The target is a PIN domain nuclease from Bacteroidota.

Target sequence: MKYVFIDTNIIVDLIGDRKPFSKYAIEIFTLAESKSLKLFTSSHTLATTYYILKSVMHDKALREVMSSMLEYVTVISVTEDIIRKSFRSKYSDVEDAIQIYCASTIPKMNCIVTRNTKDFKNSEIRALAPDQLLSEL

Starting nanobody, numbered sequentially: QVQLVESGGGLVQAGGTLKLSCAASGSISDASVKAWYRQAPGKQRELVASIYFLGLTAYADSVKGRFTISKDNAENTLYLRMNSLKPEDTAVYYCKAFGYDYGRFEDYWGQGTQVTVSS

This is the structural model for those sequences.
């Protein structure tokens, strides 16, 4: 079972049904349901996802679907230590640094899954696009 | 560009059944038909039902147990099966598609189909 950290865009693809990418997000979550993958994300990711989707989804429905999604994903808390490390980091985007440091708290973390792999090119944990992850399985 | 076509509305007696369909037509590469809304005379448009990943659904409390939303992903067609219809269900029913393009979400609405439930 591979440990995978998923970025905001994967969850937005899933919940927002963003074609053509939603099929990859659905497959990743199907593999989590079957215990082939263990999915992680950060508390920052969840807040950002809610902010993005609240502009286009009815609030009650959004809260229900995000709550349901949490049955598939382990949430890593963004701690003070992670924030301080992120501000001190050499990563060009502090939000990406937060994600990288959250993922790093899990020793068995295999990869970060994101459609924006260029944003994570200097990450200690390798970054894969959704289709790249699926092709390795 | 994106056009949503609702069908299946009509006049039905209380206790009856209707099945609404919403098909996307035109150039719709990034849009997904996802939810049903309704607007009764003199009221604001309200969410009726929505559908998400892995077959997850959400319903307004007033329709739970009576209405069923479903989707044909291959044809990008959204359905609403309405059982045990009540006069209070009388409204114009709209489907909603939404997509992500060029860094933003965009909403698309159908023109609506009238459902009238007589007592």
């Amino acid at each position: 079972m591979k440990y995978v950290f998923i970025d905001t865009n994967i969850i937005v693809d899933l919940i927002g049904d963003r074609k053509p990418f939603s099929k990859y997000a659905i497959e990743i979550f199907t593999l989590a349901e079957s215990k082939s993958l263990k999915l992680f994300t950060s508390s920052h990711t969840l807040a950002t996802t809610y902010y993005i989707l609240k502009s286009v989804m009815h609030d009650k429905a959004l809260r229900e679907v995000m709550s349901s999604m949490l049955e598939y994903v382990t949430v890593i808390s963004v701690t003070e230590d992670i924030i301080r490390k992120s501000f001190r980091s050499k990563y060009s985007d502090v939000e990406d640094a937060i994600q990288i440091y959250c993922a790093s708290t899990i020793p068995k973390m295999n990869c970060i899954v994101t459609r924006n792999t260029k944003d994570f090119k200097n990450s200690e944990i390798r970054a894969l696009a959704p289709d790249q992850l699926l092709s390795e399985l | 560009q994106v056009q949503l076509v609702e069908s299946g509305g009509g006049l039905v007696q209380a206790g009856g059944t209707l099945k609404l369909s919403c098909a996307a037509s035109g150039s719709i590469s990034d849009a997904s038909v996802k939810a049903w809304y309704r607007q009764a005379p003199g009221k604001q448009r309200e969410l009726v039902a929505s559908i998400y990943f892995l077959g997850l659904t959400a319903y307004a409390d007033s329709v739970k147990g009576r209405f069923t939303i479903s989707k044909d992903n291959a044809e990008n067609t959204l359905y609403l099966r309405m059982n045990s219809l009540k006069p209070e269900d009388t409204a114009v029913y709209y489907c909603k598609a939404f997509g992500y393009d060029y860094g933003r979400f965009e909403d698309y609405w159908g023109q609506g189909t009238q459902v009238t439930v007589s007592s």

The structures and the effects of all mutations here are computed predictions, not measurements.

The first candidate changes Y to H at position 52, in the binder's CDR2. The starting design has no reliable pose, so the partners of Y52 are unknown. With this mutation, predicted binding weakens. The candidate cannot be placed reliably either, leaving no contacts to explain the drop. The starting design remains the incumbent.

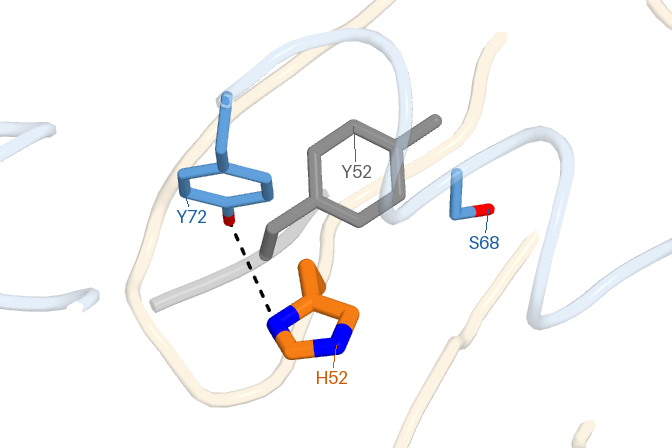
Y to H at position 52 near target S68 and Y72 (blue), with the old side chain gray, the new one orange, and the old binder laid onto the new pose. Only one of the repeated predictions is pictured each time, with dashes for its possible hydrogen bonds; the text counts only contacts that most of the models share.

Next come K to M at position 34 in CDR1 and Y to W at position 100 in CDR3, neither with known contacts. Modelling places the pair above the incumbent, and both carry forward. A pose emerges: W100 lies against target R18, while M34 makes no consistent target contact. The broad indole may suit the arginine, but neither mutation is tested alone.

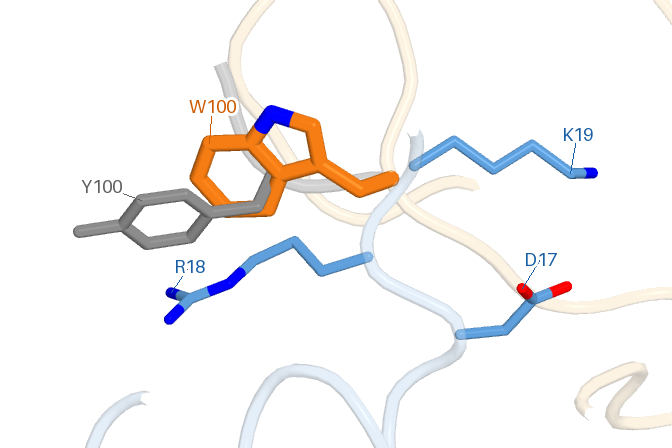
Y to W at position 100, with target D17, R18 and K19.

Changing W to F at position 100 replaces the ring that rests on target R18. With phenylalanine, predicted binding comes out far weaker than for the incumbent, and the pose becomes uncertain. M34 is still present, so tryptophan itself matters, probably by offering the arginine a larger aromatic face.

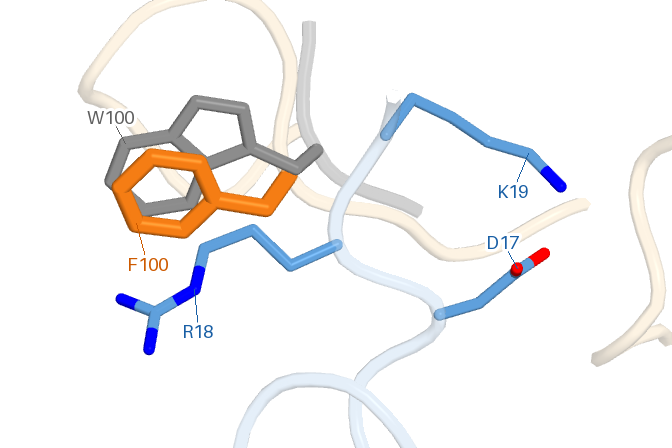
W to F at position 100, with target D17, R18 and K19.

Two CDR1 mutations follow, I to T at position 28 and D to T at position 30. I28 has no regular target partner, and D30 leans on target I26. With the two threonines, modelled binding weakens. T28 stays uninvolved, while T30 and S32 form backbone hydrogen bonds to target K19 and D17, respectively. These new bonds do not explain the decline, and neither mutation can be singled out.

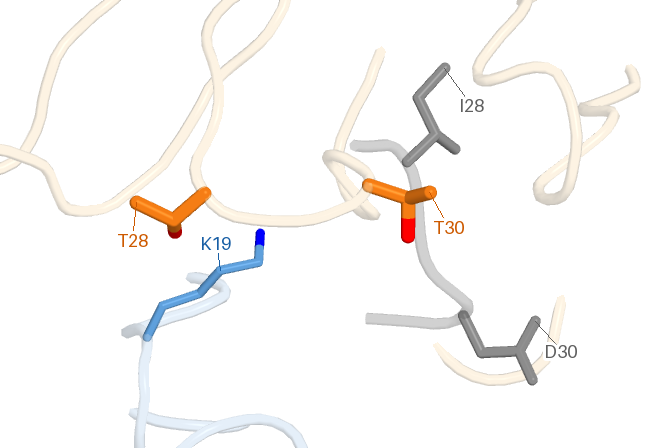
I to T at position 28 and D to T at position 30, with target K19 and the old binder laid onto the new pose.

Another candidate combines D to T at position 30 with W to F at position 100, altering the residues that touch target I26 and R18. The prediction puts it far below the incumbent, without a dependable pose. Losing tryptophan could be enough, since that alone causes a similar fall.

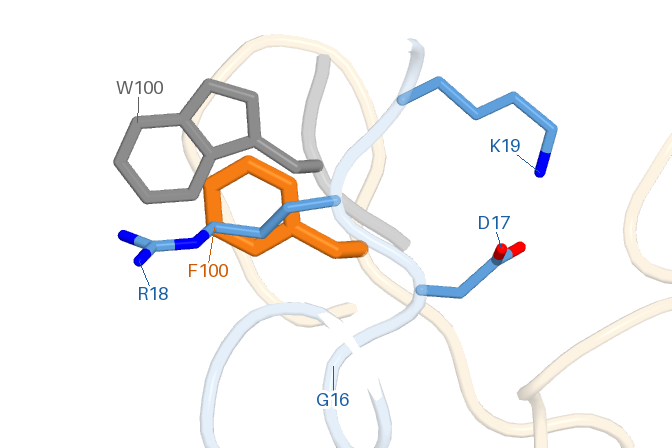
W to F at position 100, with target G16, D17, R18 and K19.

In CDR1, S to K at position 32 lengthens a side chain that only grazes target D17. With lysine, computed binding comes out much weaker than for the incumbent. A salt bridge to D17 might seem possible, but no trustworthy pose forms. The site may lack room for a long side chain.

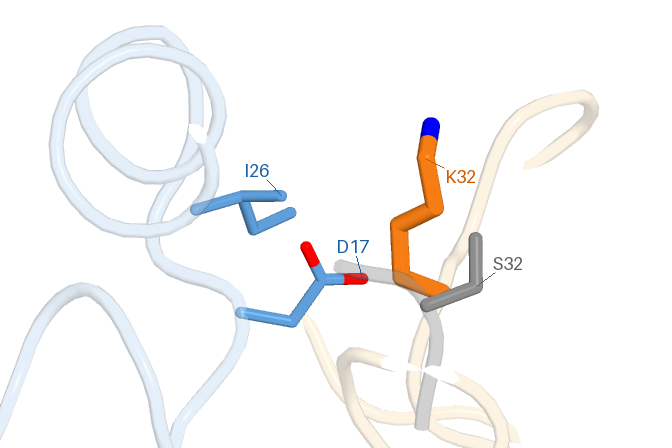
S to K at position 32, with target D17 and I26.

Y to I at position 52 swaps a ring lying against target V65 for a branched aliphatic group. With isoleucine, predicted binding weakens sharply and the binder has no settled placement. Taken with the histidine result, this suggests a need for a large, mostly nonpolar ring.

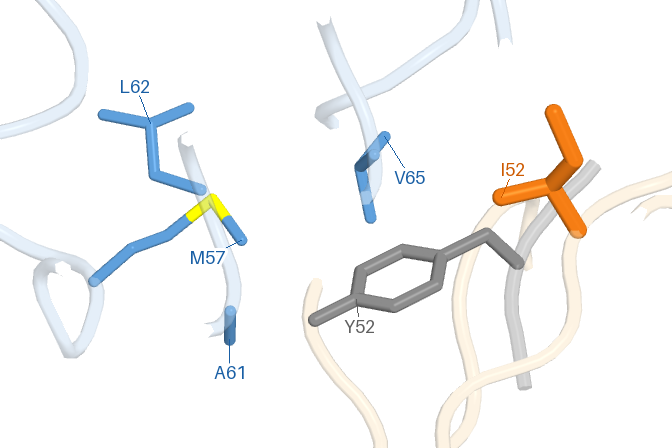
Y to I at position 52, with target M57, A61, L62 and V65.

L to T at position 54 alters a CDR2 residue nestled among target I26, F29 and Y72. Modelling ranks this candidate far below the incumbent and finds no clear pose. Threonine is shorter and more polar, and probably cannot fill this hydrophobic patch between helices.

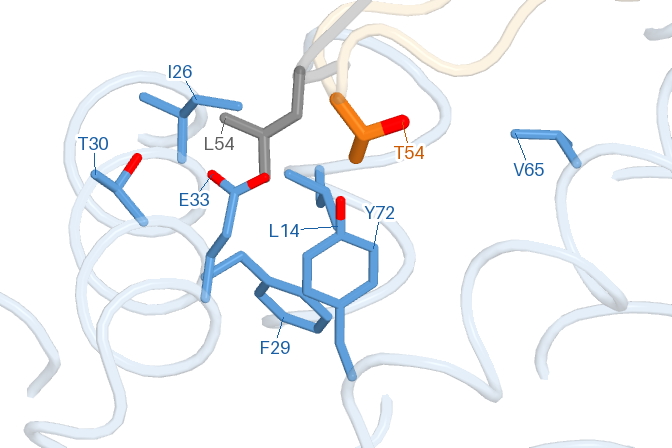
L to T at position 54, laid onto the earlier design's pose, with target residues including L14, I26, F29 and Y72.

In CDR3, F to L at position 98 replaces a ring touching target G16, V56 and M57. With leucine, predicted binding comes out about equal to that of the incumbent, which is retained. L98 keeps only G16. Elsewhere, binder V33 reaches target G16, binder Y52 and A58 reach target A61, and binder L54 loses target F29. The gains may offset the losses.

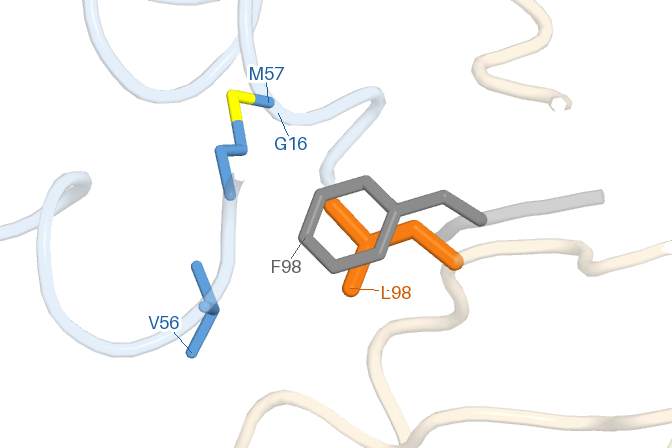
F to L at position 98, with target G16, V56 and M57.

S to Y at position 50 enlarges a CDR2 residue with no lasting target contact. With tyrosine, predicted binding improves, and this candidate becomes the incumbent. Y50 covers target M57, A61 and V65. Binder F53 gains target S68, while binder D30 and L54 lose their packing against I26 and F29, respectively. The ring likely buries nonpolar surface that serine cannot reach.

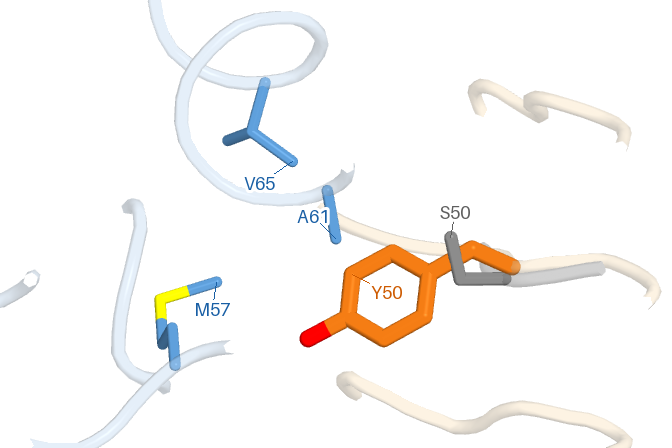
S to Y at position 50, with target M57, A61 and V65.

A to I at position 31 adds bulk where CDR1 meets target I26. The computed ranking places it far below the incumbent. I31 touches target D17, S22 and I26, and binder S32 gains a hydrogen bond to D17. However, binder F53 leaves target S68 and binder F105 leaves target V12. The extra bulk may shift the other loops out of place.

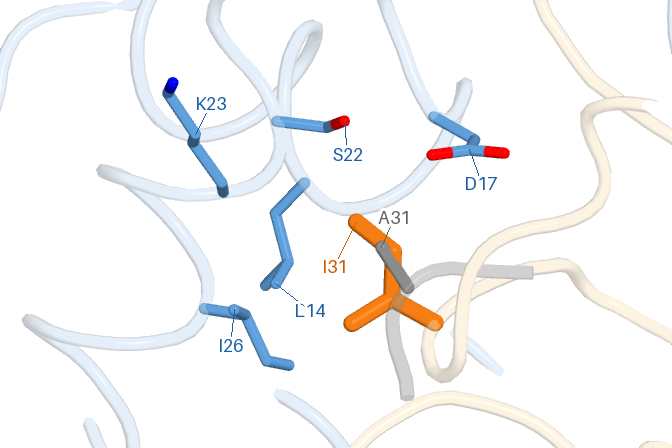
A to I at position 31, with target L14, D17, S22, K23 and I26.

S to H at position 32 puts a ring where serine brushes target D17. With histidine, modelled binding comes out far weaker than for the incumbent. H32 contacts target D17 and I26, both H32 and V33 make backbone hydrogen bonds to D17, and binder D30 forms a salt bridge with target K19. Meanwhile, binder A31 loses target I26, and binder F53 loses target I15 and S68. A larger residue here seems to disturb the overall fit despite local gains.

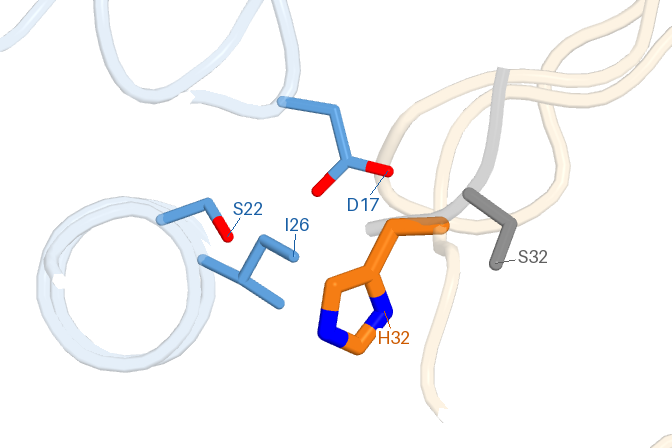
S to H at position 32, with target D17, S22 and I26.

The next candidate pairs Y to F at position 50 with Y to L at position 52. Y50 covers target M57, A61 and V65, while Y52 touches V65 and hydrogen-bonds to target S68. With both mutations, predicted binding weakens greatly, and no reliable pose remains. Loss of the ring at 52 would fit the isoleucine result, though the two effects are not separated.

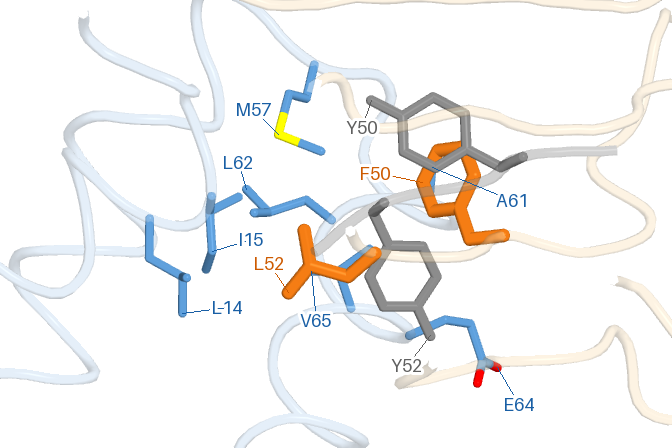
Y to F at position 50 and Y to L at position 52, with target residues including M57, A61 and V65.

D to G at position 30 and S to F at position 32 change residues in light contact with target I26 and D17, respectively. Modelling puts the pair far below the incumbent, with the pose unresolved. Crowding at 32 is again plausible, but glycine could also loosen the loop.

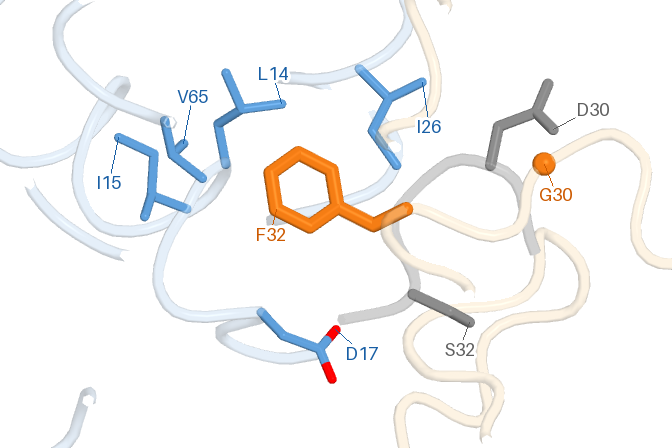
D to G at position 30 and S to F at position 32, with target L14, I15, D17, I26 and V65.

Y to F at position 52 keeps the ring beside target V65 and removes the hydroxyl bonded to target S68. With phenylalanine, predicted binding comes out stronger than for the incumbent, and the mutation is kept. F52 sits among target I15, M57, A61 and V65. Binder V33, L54 and L56 gain target D17, F29 and S68, respectively, while binder F53 releases S68. Without its hydroxyl, the ring can probably settle further into this nonpolar site.

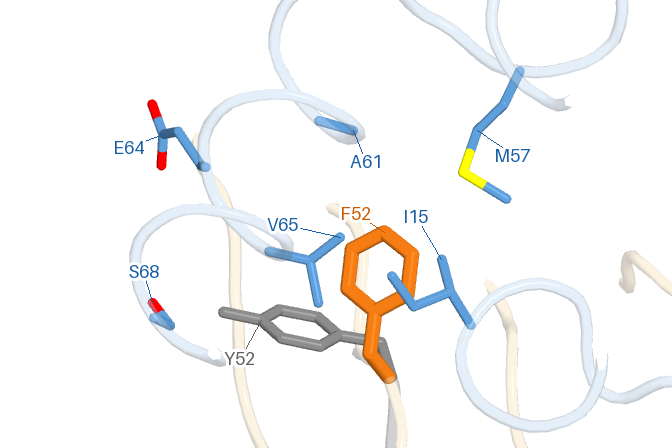
Y to F at position 52, with target I15, M57, A61, E64, V65 and S68.

Y to F at position 50, now alone, removes the hydroxyl from a ring resting on target A61. With this mutation, computed binding weakens. F50 still meets A61, and binder W100 gains contact with target V12 and a backbone-to-backbone hydrogen bond with target K19. The hydroxyl appears useful here, though the contacts do not show why.

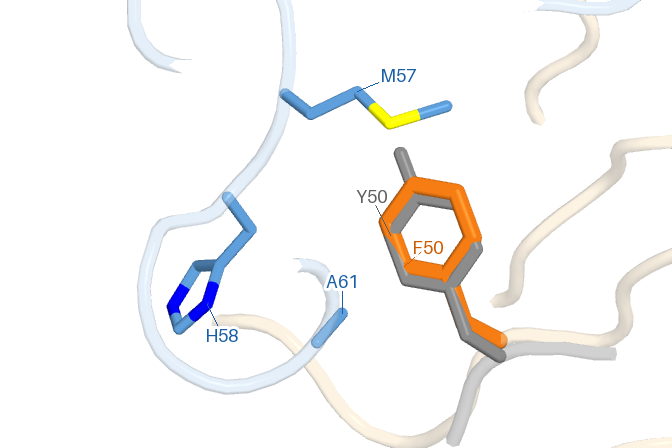
Y to F at position 50, with target M57, H58 and A61.

F to P at position 53 comes with F to L at position 98. F53 touches target L14, V65 and M69, and F98 touches target G16, V56 and M57. The prediction places the pair above the incumbent, and both carry forward. P53 fits against target L14 and I26, and L98 against G16 and V56. Binder D30 gains a backbone hydrogen bond to target K19, and binder L54 reaches L14. Proline may hold CDR2 in a suitable shape, but it is never tested alone, and the previously neutral leucine could contribute in this setting.

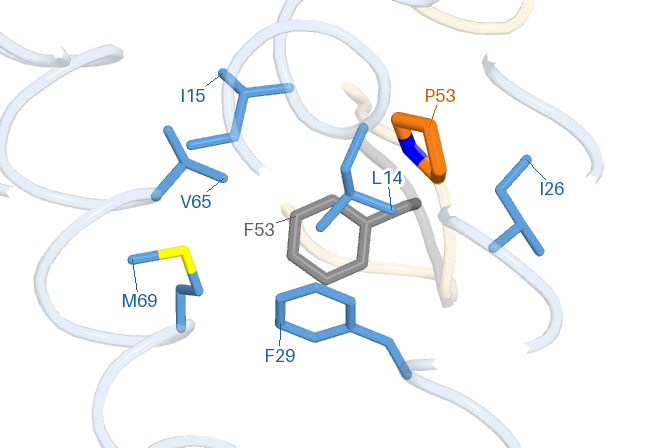
F to P at position 53, with target L14, I15, I26, F29, V65 and M69.

L to G at position 54 removes the side chain touching target L14, F29 and Y72. With glycine, predicted binding comes out far weaker than for the incumbent, and the pose is no longer well defined. As with threonine, the likely cost is an unfilled hydrophobic patch.

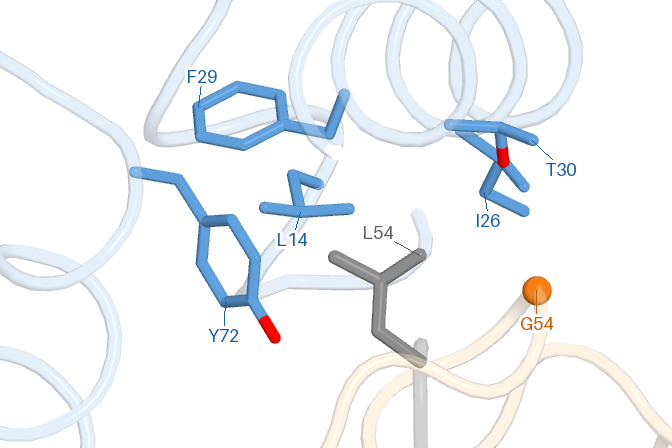
L to G at position 54, with target L14, I26, F29, T30 and Y72.

The best design is the incumbent carrying M34, Y50, F52, P53, L98 and W100. It is predicted to bind far better than the start, with a confidently modelled interface.

Final sequence: QVQLVESGGGLVQAGGTLKLSCAASGSISDASVMAWYRQAPGKQRELVAYIFPLGLTAYADSVKGRFTISKDNAENTLYLRMNSLKPEDTAVYYCKALGWDYGRFEDYWGQGTQVTVSS

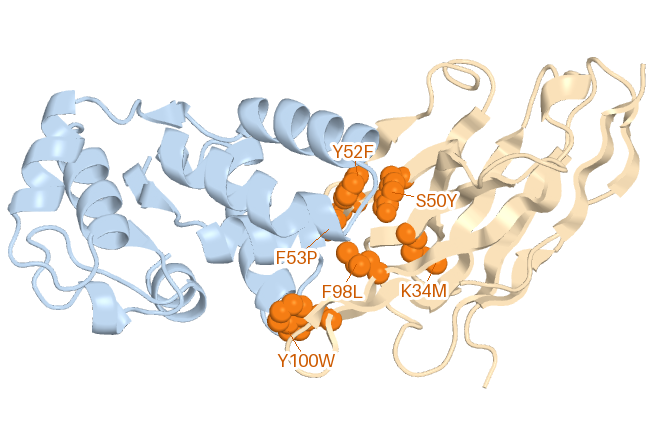
The whole final complex, with the target pale blue, the binder pale orange, and side chains that differ from the start as orange spheres.

Against this target, the predictions favor a largely hydrophobic CDR2 laid across the helices. Position 50 prefers tyrosine, over target M57 and A61, whereas 52 prefers phenylalanine, among target I15, M57, A61 and V65. Proline fits at 53, and 54 favors leucine's nonpolar bulk against target L14, F29 and Y72. In CDR3, they favor tryptophan at 100 against target R18 and accept leucine or phenylalanine at 98, with the unchanged F105 spanning target V12, G16, R18, L53 and V56.

Polar contacts border this core. Binder D30 and S32 make backbone hydrogen bonds to target K19 and D17, and D30 also pairs with the charge on K19. The untested framework residues D61 and K64 form salt bridges with target K60 and E64, respectively, although K64 also lies near the like-charged K60.

The predictions favor keeping positions 31 and 32 small, and they disfavor shrinking 54 or 100, giving up the six-membered ring at 52, or removing the hydroxyl at 50. Extra CDR1 contacts appear to be a poor trade when they cost packing in the other loops.